# Fitting a minibinder to a Halanaerobiales DDE-type transposase

The site posed a problem of mixed chemistry: a binder had to cover exposed leucines, isoleucines and aromatic rings while accommodating the charged side chains and backbone groups beside them. The target was a DDE-type integrase/transposase/recombinase from Halanaerobiales, possibly a single domain of it, and the binder was a 68-residue helical protein. All structures were computed, and every change in binding reflects a model's assessment of the interface rather than a measurement.

Target sequence: MAPLIPKLPLPLSDIVAIDEIYVKIKGKWHCLFTAIDGKHGFVIIQHLSKHRDAKAALTILQRVIEQYDGKKFTLVTYKALIYEVAVHAAKVFLNANIDHHQIKGLFPYGIVDYSNEVYRPYKNIVERFFGTYKSYYKRHKSFSSFEGAISHAILYQLYFNYLKPHDSFGGKPPLQITDSTGRIIEN

Starting binder: MRRVSLDELMRVFVRAAFGELTEEEFREAQRKTGLSEEGLKFLAKLGAGHREQLAKVPELREKYLKKP

Predicted starting complex, target first:
Amino acid sequence: MAPLIPKLPLPLSDIVAIDEIYVKIKGKWHCLFTAIDGKHGFVIIQHLSKHRDAKAALTILQRVIEQYDGKKFTLVTYKALIYEVAVHAAKVFLNANIDHHQIKGLFPYGIVDYSNEVYRPYKNIVERFFGTYKSYYKRHKSFSSFEGAISHAILYQLYFNYLKPHDSFGGKPPLQITDSTGRIIEN
Amino acid sequence: MRRVSLDELMRVFVRAAFGELTEEEFREAQRKTGLSEEGLKFLAKLGAGHREQLAKVPELREKYLKKP
């Protein structure tokens, strides 16, 4: 029997990547954290915060933990104190089951621990998301409200997940839409 | 071929976030979007995870929590 799937990677995979960018709201920089399924390339959740700090990192991490219903997952981030603190707090206070791998910078003058480099492709997925989001977002220069920025991020997330063609999926969105015969619905 | 609109995806997402997505509305969305049952359930699950963020956006709540 051919899988109908979708092999839709509808279940979350065992790998999540989290990263952040700055967005401007009323002329002030805010931090948008985005969690993406590292194997399937769809956005799981986003968190918009006034600050880039461990409290904000823990907030998005808590939302991810909730999506996993207490199941173990691998977390891939850039090496940063905010993620180290957030993961530690999640393990201690939320009893989280996380295998955390941090991607270190390779430039230019230091010996780097290469043990985590096999995880770099998963972080690159989040970077690609932000690359496309920044191109889309540039037309606004600055959001006029916190609510508008959240609304925009969520709308883009749904577009990205379900409608936007991706080269890595043969021009298809990460959460492919199929009819009852398993045929992918054309855009 | 059905066309999937962002508006309909958002409706499922927001209504699921606030526990307002009924079985009848789920089936109607399934017919309108052509998503598999599993695909639509996952969209709803993602929406449920966004309740706190969506609570901060009354415009989306008002737009999508009204009955059609």

At the outset, the binder's first helix laid L6, L9, M10 and F13 against the target's helical surface between I154 and L163. Its third helix met a more varied stretch, including target I44, R63, Q67 and D69. Each step mutated the working design, the best so far, and was compared with it.

## Step 1: S36E, E52R and L60Q

Following S36E, E52R and L60Q, the target was predicted to be bound far worse, and the binder could not be placed reliably. Binder S36 had grazed target T178, E52 had formed a salt bridge with target R63, and L60 had rested on target S151. Putting arginine opposite arginine is a plausible cause, but the mutations were not separated.

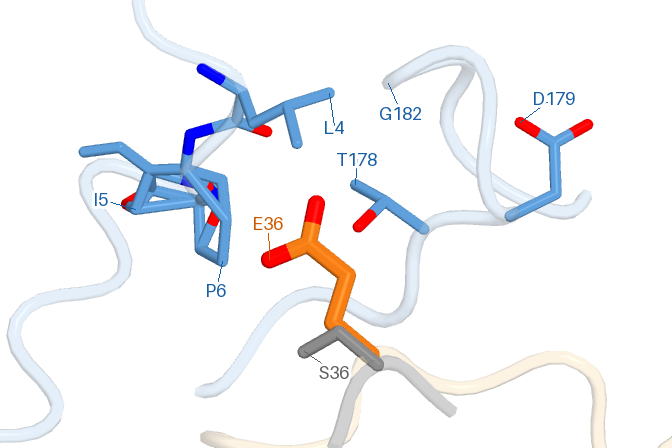
S36E, overlaid on the earlier pose near target T178 and D179, with the old side chain gray, the new one orange and target residues blue. Only one of the repeated predictions is pictured each time, with dashes for its possible hydrogen bonds; the text counts only contacts that most of the models share.

## Step 2: L6I, L46Y and Q53E

Given L6I, L46Y and Q53E, the model expected greatly diminished binding and found no convincing arrangement. Binder L6 had nestled among target L155, L158, Y159 and L163, L46 had touched target I44, and Q53 had hydrogen-bonded to the backbone of target Q46. The altered branching, the added phenol or the new charge could each have been responsible.

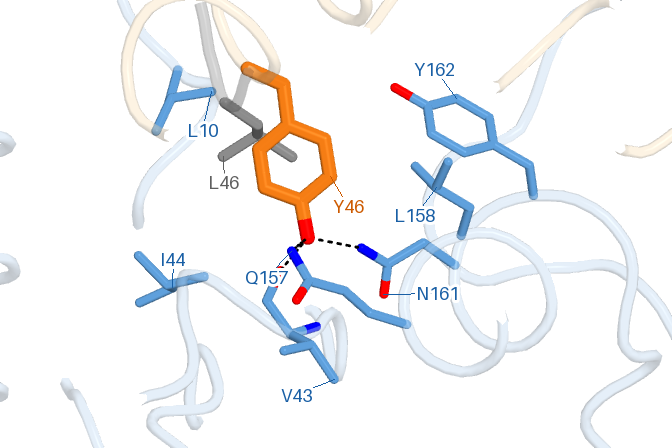
L46Y among target L10, I44 and Y162.

## Step 3: G34V, G49Q and H50K

The model said G34V, G49Q and H50K severely weakened the interface, leaving no dependable pose. Both binder glycines had skimmed the target, G34 near T178 and G49 near I45, so side chains there may have lacked room. Binder H50 had lain against target I45 and hydrogen-bonded to target Q157, a dual role lysine might fill poorly.

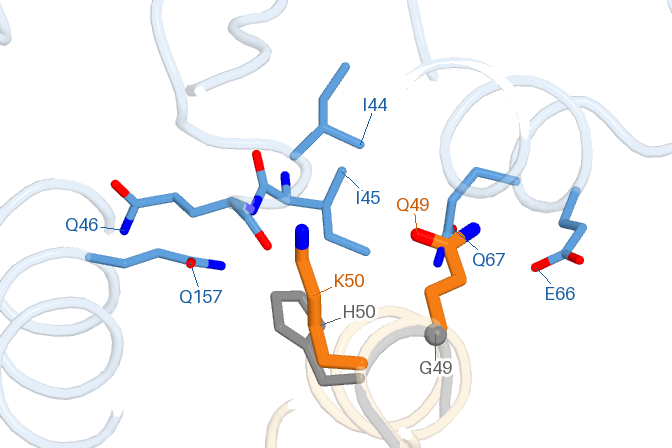
H50K and G49Q, overlaid on the earlier pose near target I45, Q67 and Q157.

## Step 4: V4F, E38T and K56E

With V4F, E38T and K56E, predicted binding was about as good as before, and the working design stayed. Binder F4 met target L163 as valine had, T38 lost a faint contact with target L10, and E56 only brushed target I150, where lysine had packed. These positions seemed tolerant, although opposing effects could have cancelled.

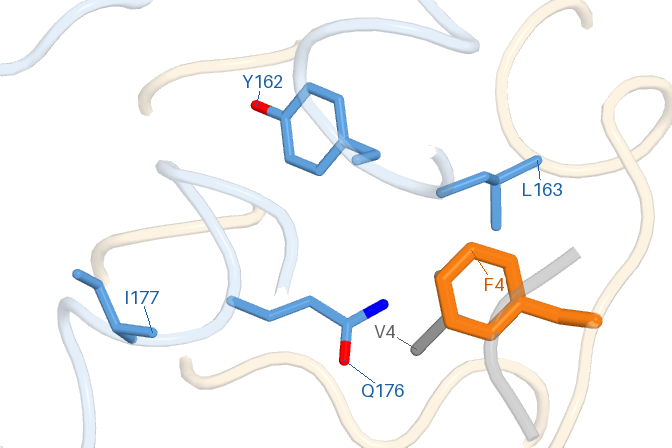
V4F beside target Y162, L163 and I177.

## Step 5: G34P

Given G34P, the model expected essentially unaltered binding, and the mutation was not kept. The proline ring turned a glancing approach by this binder loop into packing against target T178 and I185, while binder L9 lost contact with target L163. The extra loop contact brought no evident net benefit.

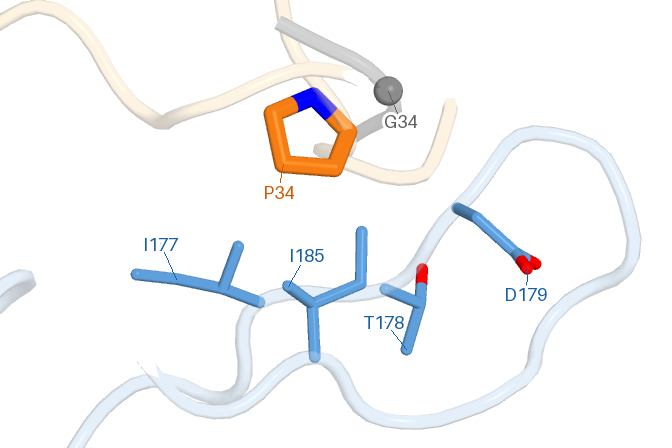
G34P next to target T178 and I185.

## Step 6: H50M

H50M alone weakened the modelled interface drastically, and no trustworthy complex emerged. Methionine could in principle cover target I45, but it could not reproduce the histidine's hydrogen bond to target Q157. This suggested that the binder needed more than nonpolar bulk here.

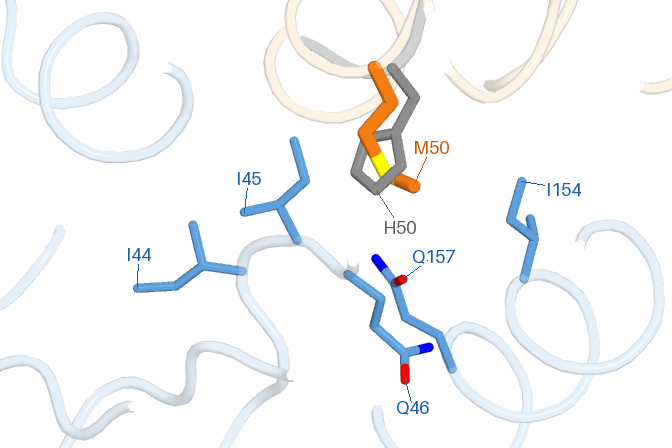
H50M, overlaid on the earlier pose near target I45 and Q157.

## Step 7: K45L

After K45L, the target was predicted to be held far less well. Binder K45 had formed a salt bridge with target D69 and hydrogen bonds with target Q67. Leucine gave these up and leaned against target P6 and L10, while binder F42 and K56 lost their packing with target L12 and I150, respectively. Hydrophobic contact was apparently a poor exchange for the polar network.

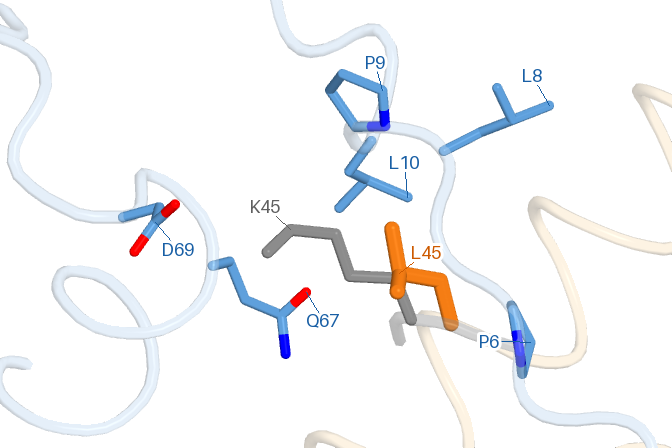
K45L among target P6, L10, Q67 and D69.

## Step 8: H50F

For H50F, the model expected diminished binding, with the binder in a different pose. Phenylalanine lay against target L4 and I154 instead of I45 and Q157. It preserved a flat ring but, like methionine, lacked histidine's nitrogens, which again implicated their hydrogen bonding in positioning the third helix.

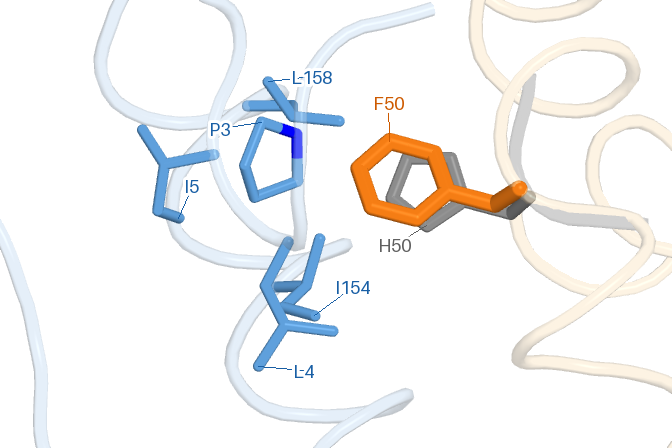
H50F near target L4 and I154, with the old binder overlaid on the new pose.

## Step 9: R2K

The model said R2K left the interface about as strong, so the working design was unchanged. Binder R2, in the N-terminal loop, had only skirted target I185 and E186, and lysine kept the charge without finding a lasting partner. There was probably little to lose.

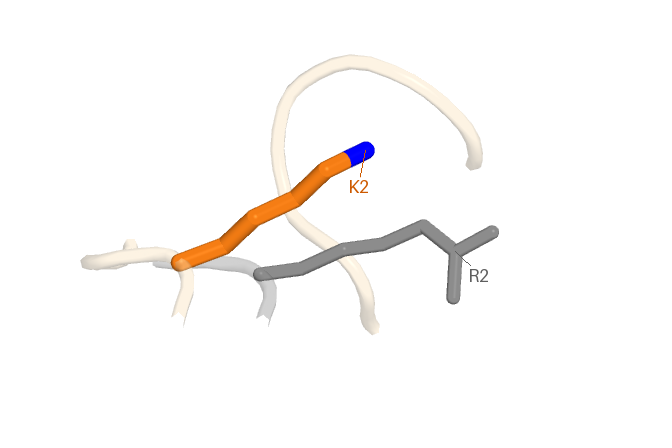
R2K, with no target residue close enough to be drawn.

## Step 10: V57A

Following V57A, the target was predicted to be bound better, and this variant became the working design. In the binder loop after the third helix, valine had packed against target I150, whereas alanine sat against target E147. Binder H50 gained a hydrogen bond to the backbone of target Q46, binder Q53 settled against target H47, and binder K56 shifted from target I150 to F146. Although binder V4 left target L163, the smaller side chain may have let the third helix seat better in this background.

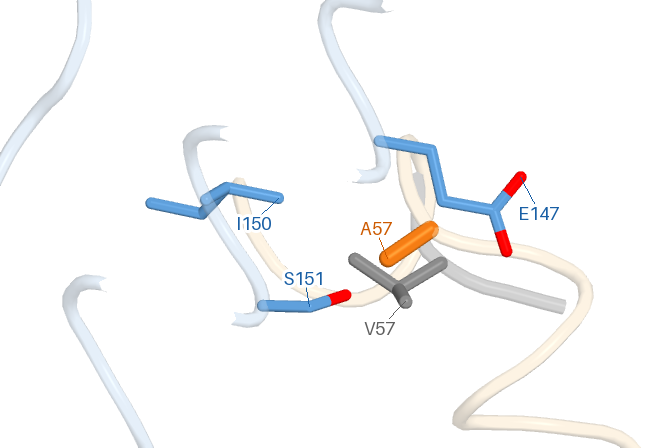
V57A beside target E147, I150 and S151.

## Step 11: Q53D

Given Q53D, the model expected weaker binding, and glutamine was retained. Aspartate kept the hydrogen bonds to target H47 and the backbone of target L48, and added a salt bridge with target R63 and packing against target I150. Farther away, the binder backbone gained hydrogen bonds to target Y162, while binder L6 lost target L155 and binder F42 lost target L12. Those hydrophobic losses may have mattered, but the local contacts did not explain the decline.

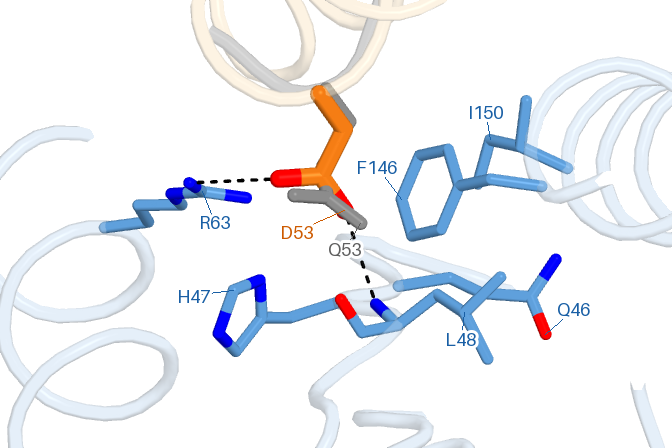
Q53D among target H47, L48, R63 and I150.

## Step 12: K41F, L46F and A57V

According to the model, K41F, L46F and A57V together strengthened the interface, and all three were carried forward. On the binder's third helix, K41 had lacked a steady partner, but F41 reached target L8. Binder L46 had touched only target I44, whereas F46 also covered target L12 and F42. The restored binder V57 contacted both target E147 and I150, and the backbone of binder G39 hydrogen-bonded to target Y162.

Broad aromatic rings plausibly suited this nonpolar patch, though no mutation could be credited individually. The result also showed that the earlier alanine was dispensable in this combination.

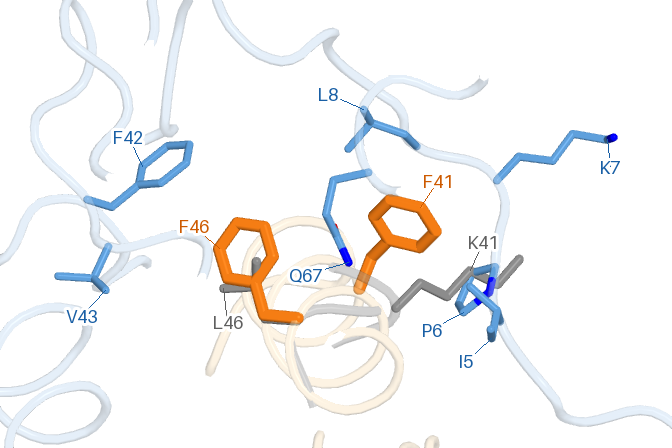
L46F and K41F near target P6, L8 and F42.

## Step 13: Q53D with F41, F46 and V57

With Q53D in this background, the target was predicted to be bound about as well as by the working design, which kept its glutamine. Aspartate again engaged target H47, the L48 backbone and R63, this time without losses elsewhere. The surrounding residues seemed to determine its cost, and in neither background did the added salt bridge yield an improvement.

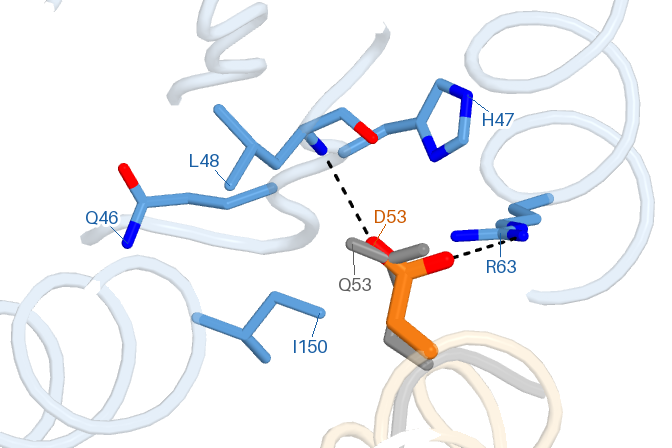
Q53D near target H47, L48 and R63.

## Step 14: V57R

Given V57R, the model expected sharply diminished binding and could not settle on a placement. Binder V57 had fitted against target E147 and I150. Arginine might have seemed a natural partner for the glutamate, but with both alanine and valine accommodated, the likelier reading was that this spot required a compact, nonpolar side chain.

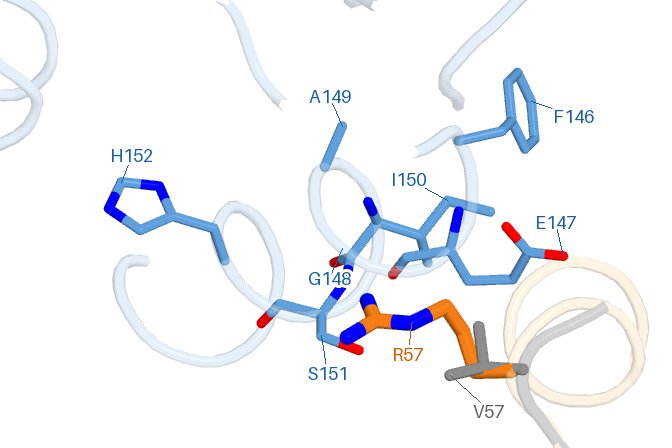
V57R, overlaid on the earlier pose near target E147, I150 and S151.

## Step 15: K45E

The model said K45E greatly weakened the interface, and no credible pose remained. Binder K45 had still been engaging target Q67 and D69, and glutamate would have confronted that aspartate with a like charge. Together with the leucine result, this argued for a positive, hydrogen-bonding side chain.

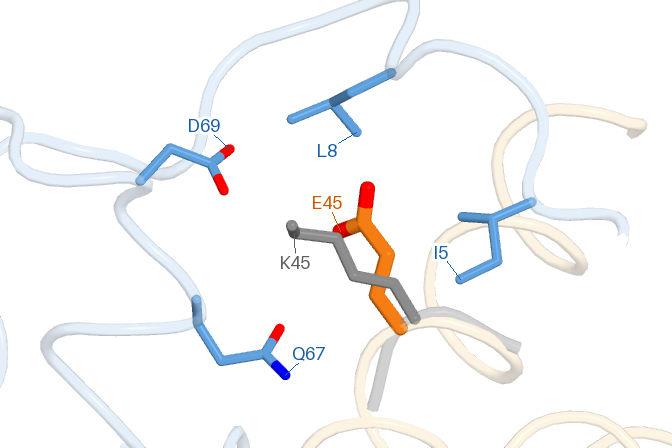
K45E, overlaid on the earlier pose near target Q67 and D69.

## Step 16: L60G

Following L60G, predicted binding was far worse. Leucine, in the binder's fourth helix, had rested against target S151, and glycine made no lasting contact. Despite some new packing elsewhere, binder K45 lost its salt bridge to target D69 and binder F42 lost target L12. Removing the side chain and loosening the helix may have shifted the binder's seating.

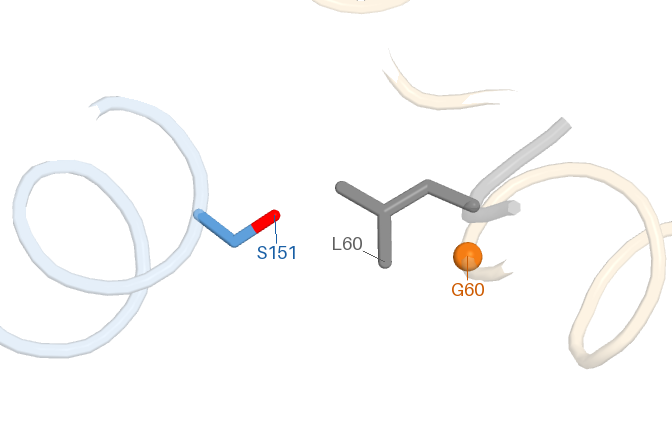
L60G opposite target S151.

## The resulting design

The best design came from step 12 and differed from the start only by K41F and L46F. Its predicted binding was far better than the starting binder's, and its interface was modelled with confidence.

Final binder: MRRVSLDELMRVFVRAAFGELTEEEFREAQRKTGLSEEGLFFLAKFGAGHREQLAKVPELREKYLKKP

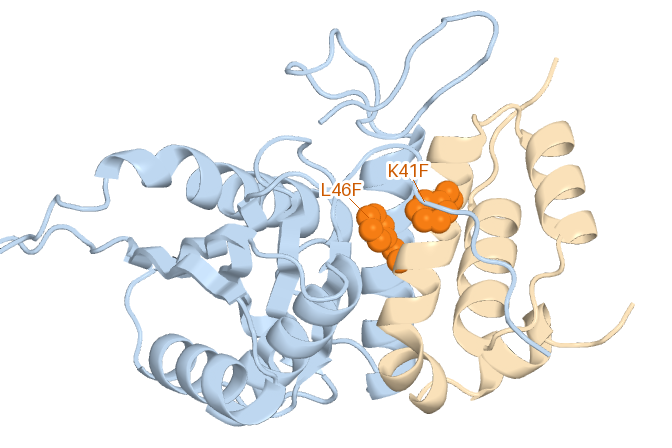
The final complex, with the target pale blue, the binder pale orange and the side chains that differ from the start as orange spheres.

## What this target wants from a binder

The predictions favored broad hydrophobic coverage held in register by specific polar groups. Binder L6, L9, M10 and F13 covered the target surface from I154 to L163, although none was tested alone. Binder F41, F42 and F46 covered target L8, L12, F42 and I44, with the new rings at 41 and 46 supported only as part of a combination.

Single mutations made the clearest case for lysine at binder position 45, facing target Q67 and D69, and histidine at 50, hydrogen-bonding to target Q157 and the Q46 backbone. The model also preferred a small nonpolar residue at binder position 57 and leucine over glycine at 60, while positions 2, 4, 34, 38 and 56 appeared more forgiving.

The changes it disfavored were a hydrophobic replacement at 45 or 50, an acid at 45, arginine at 57 and, less certainly, a positive charge at 52 opposite target R63. Extra contacts alone, even a salt bridge from binder position 53, did not ensure better predicted binding.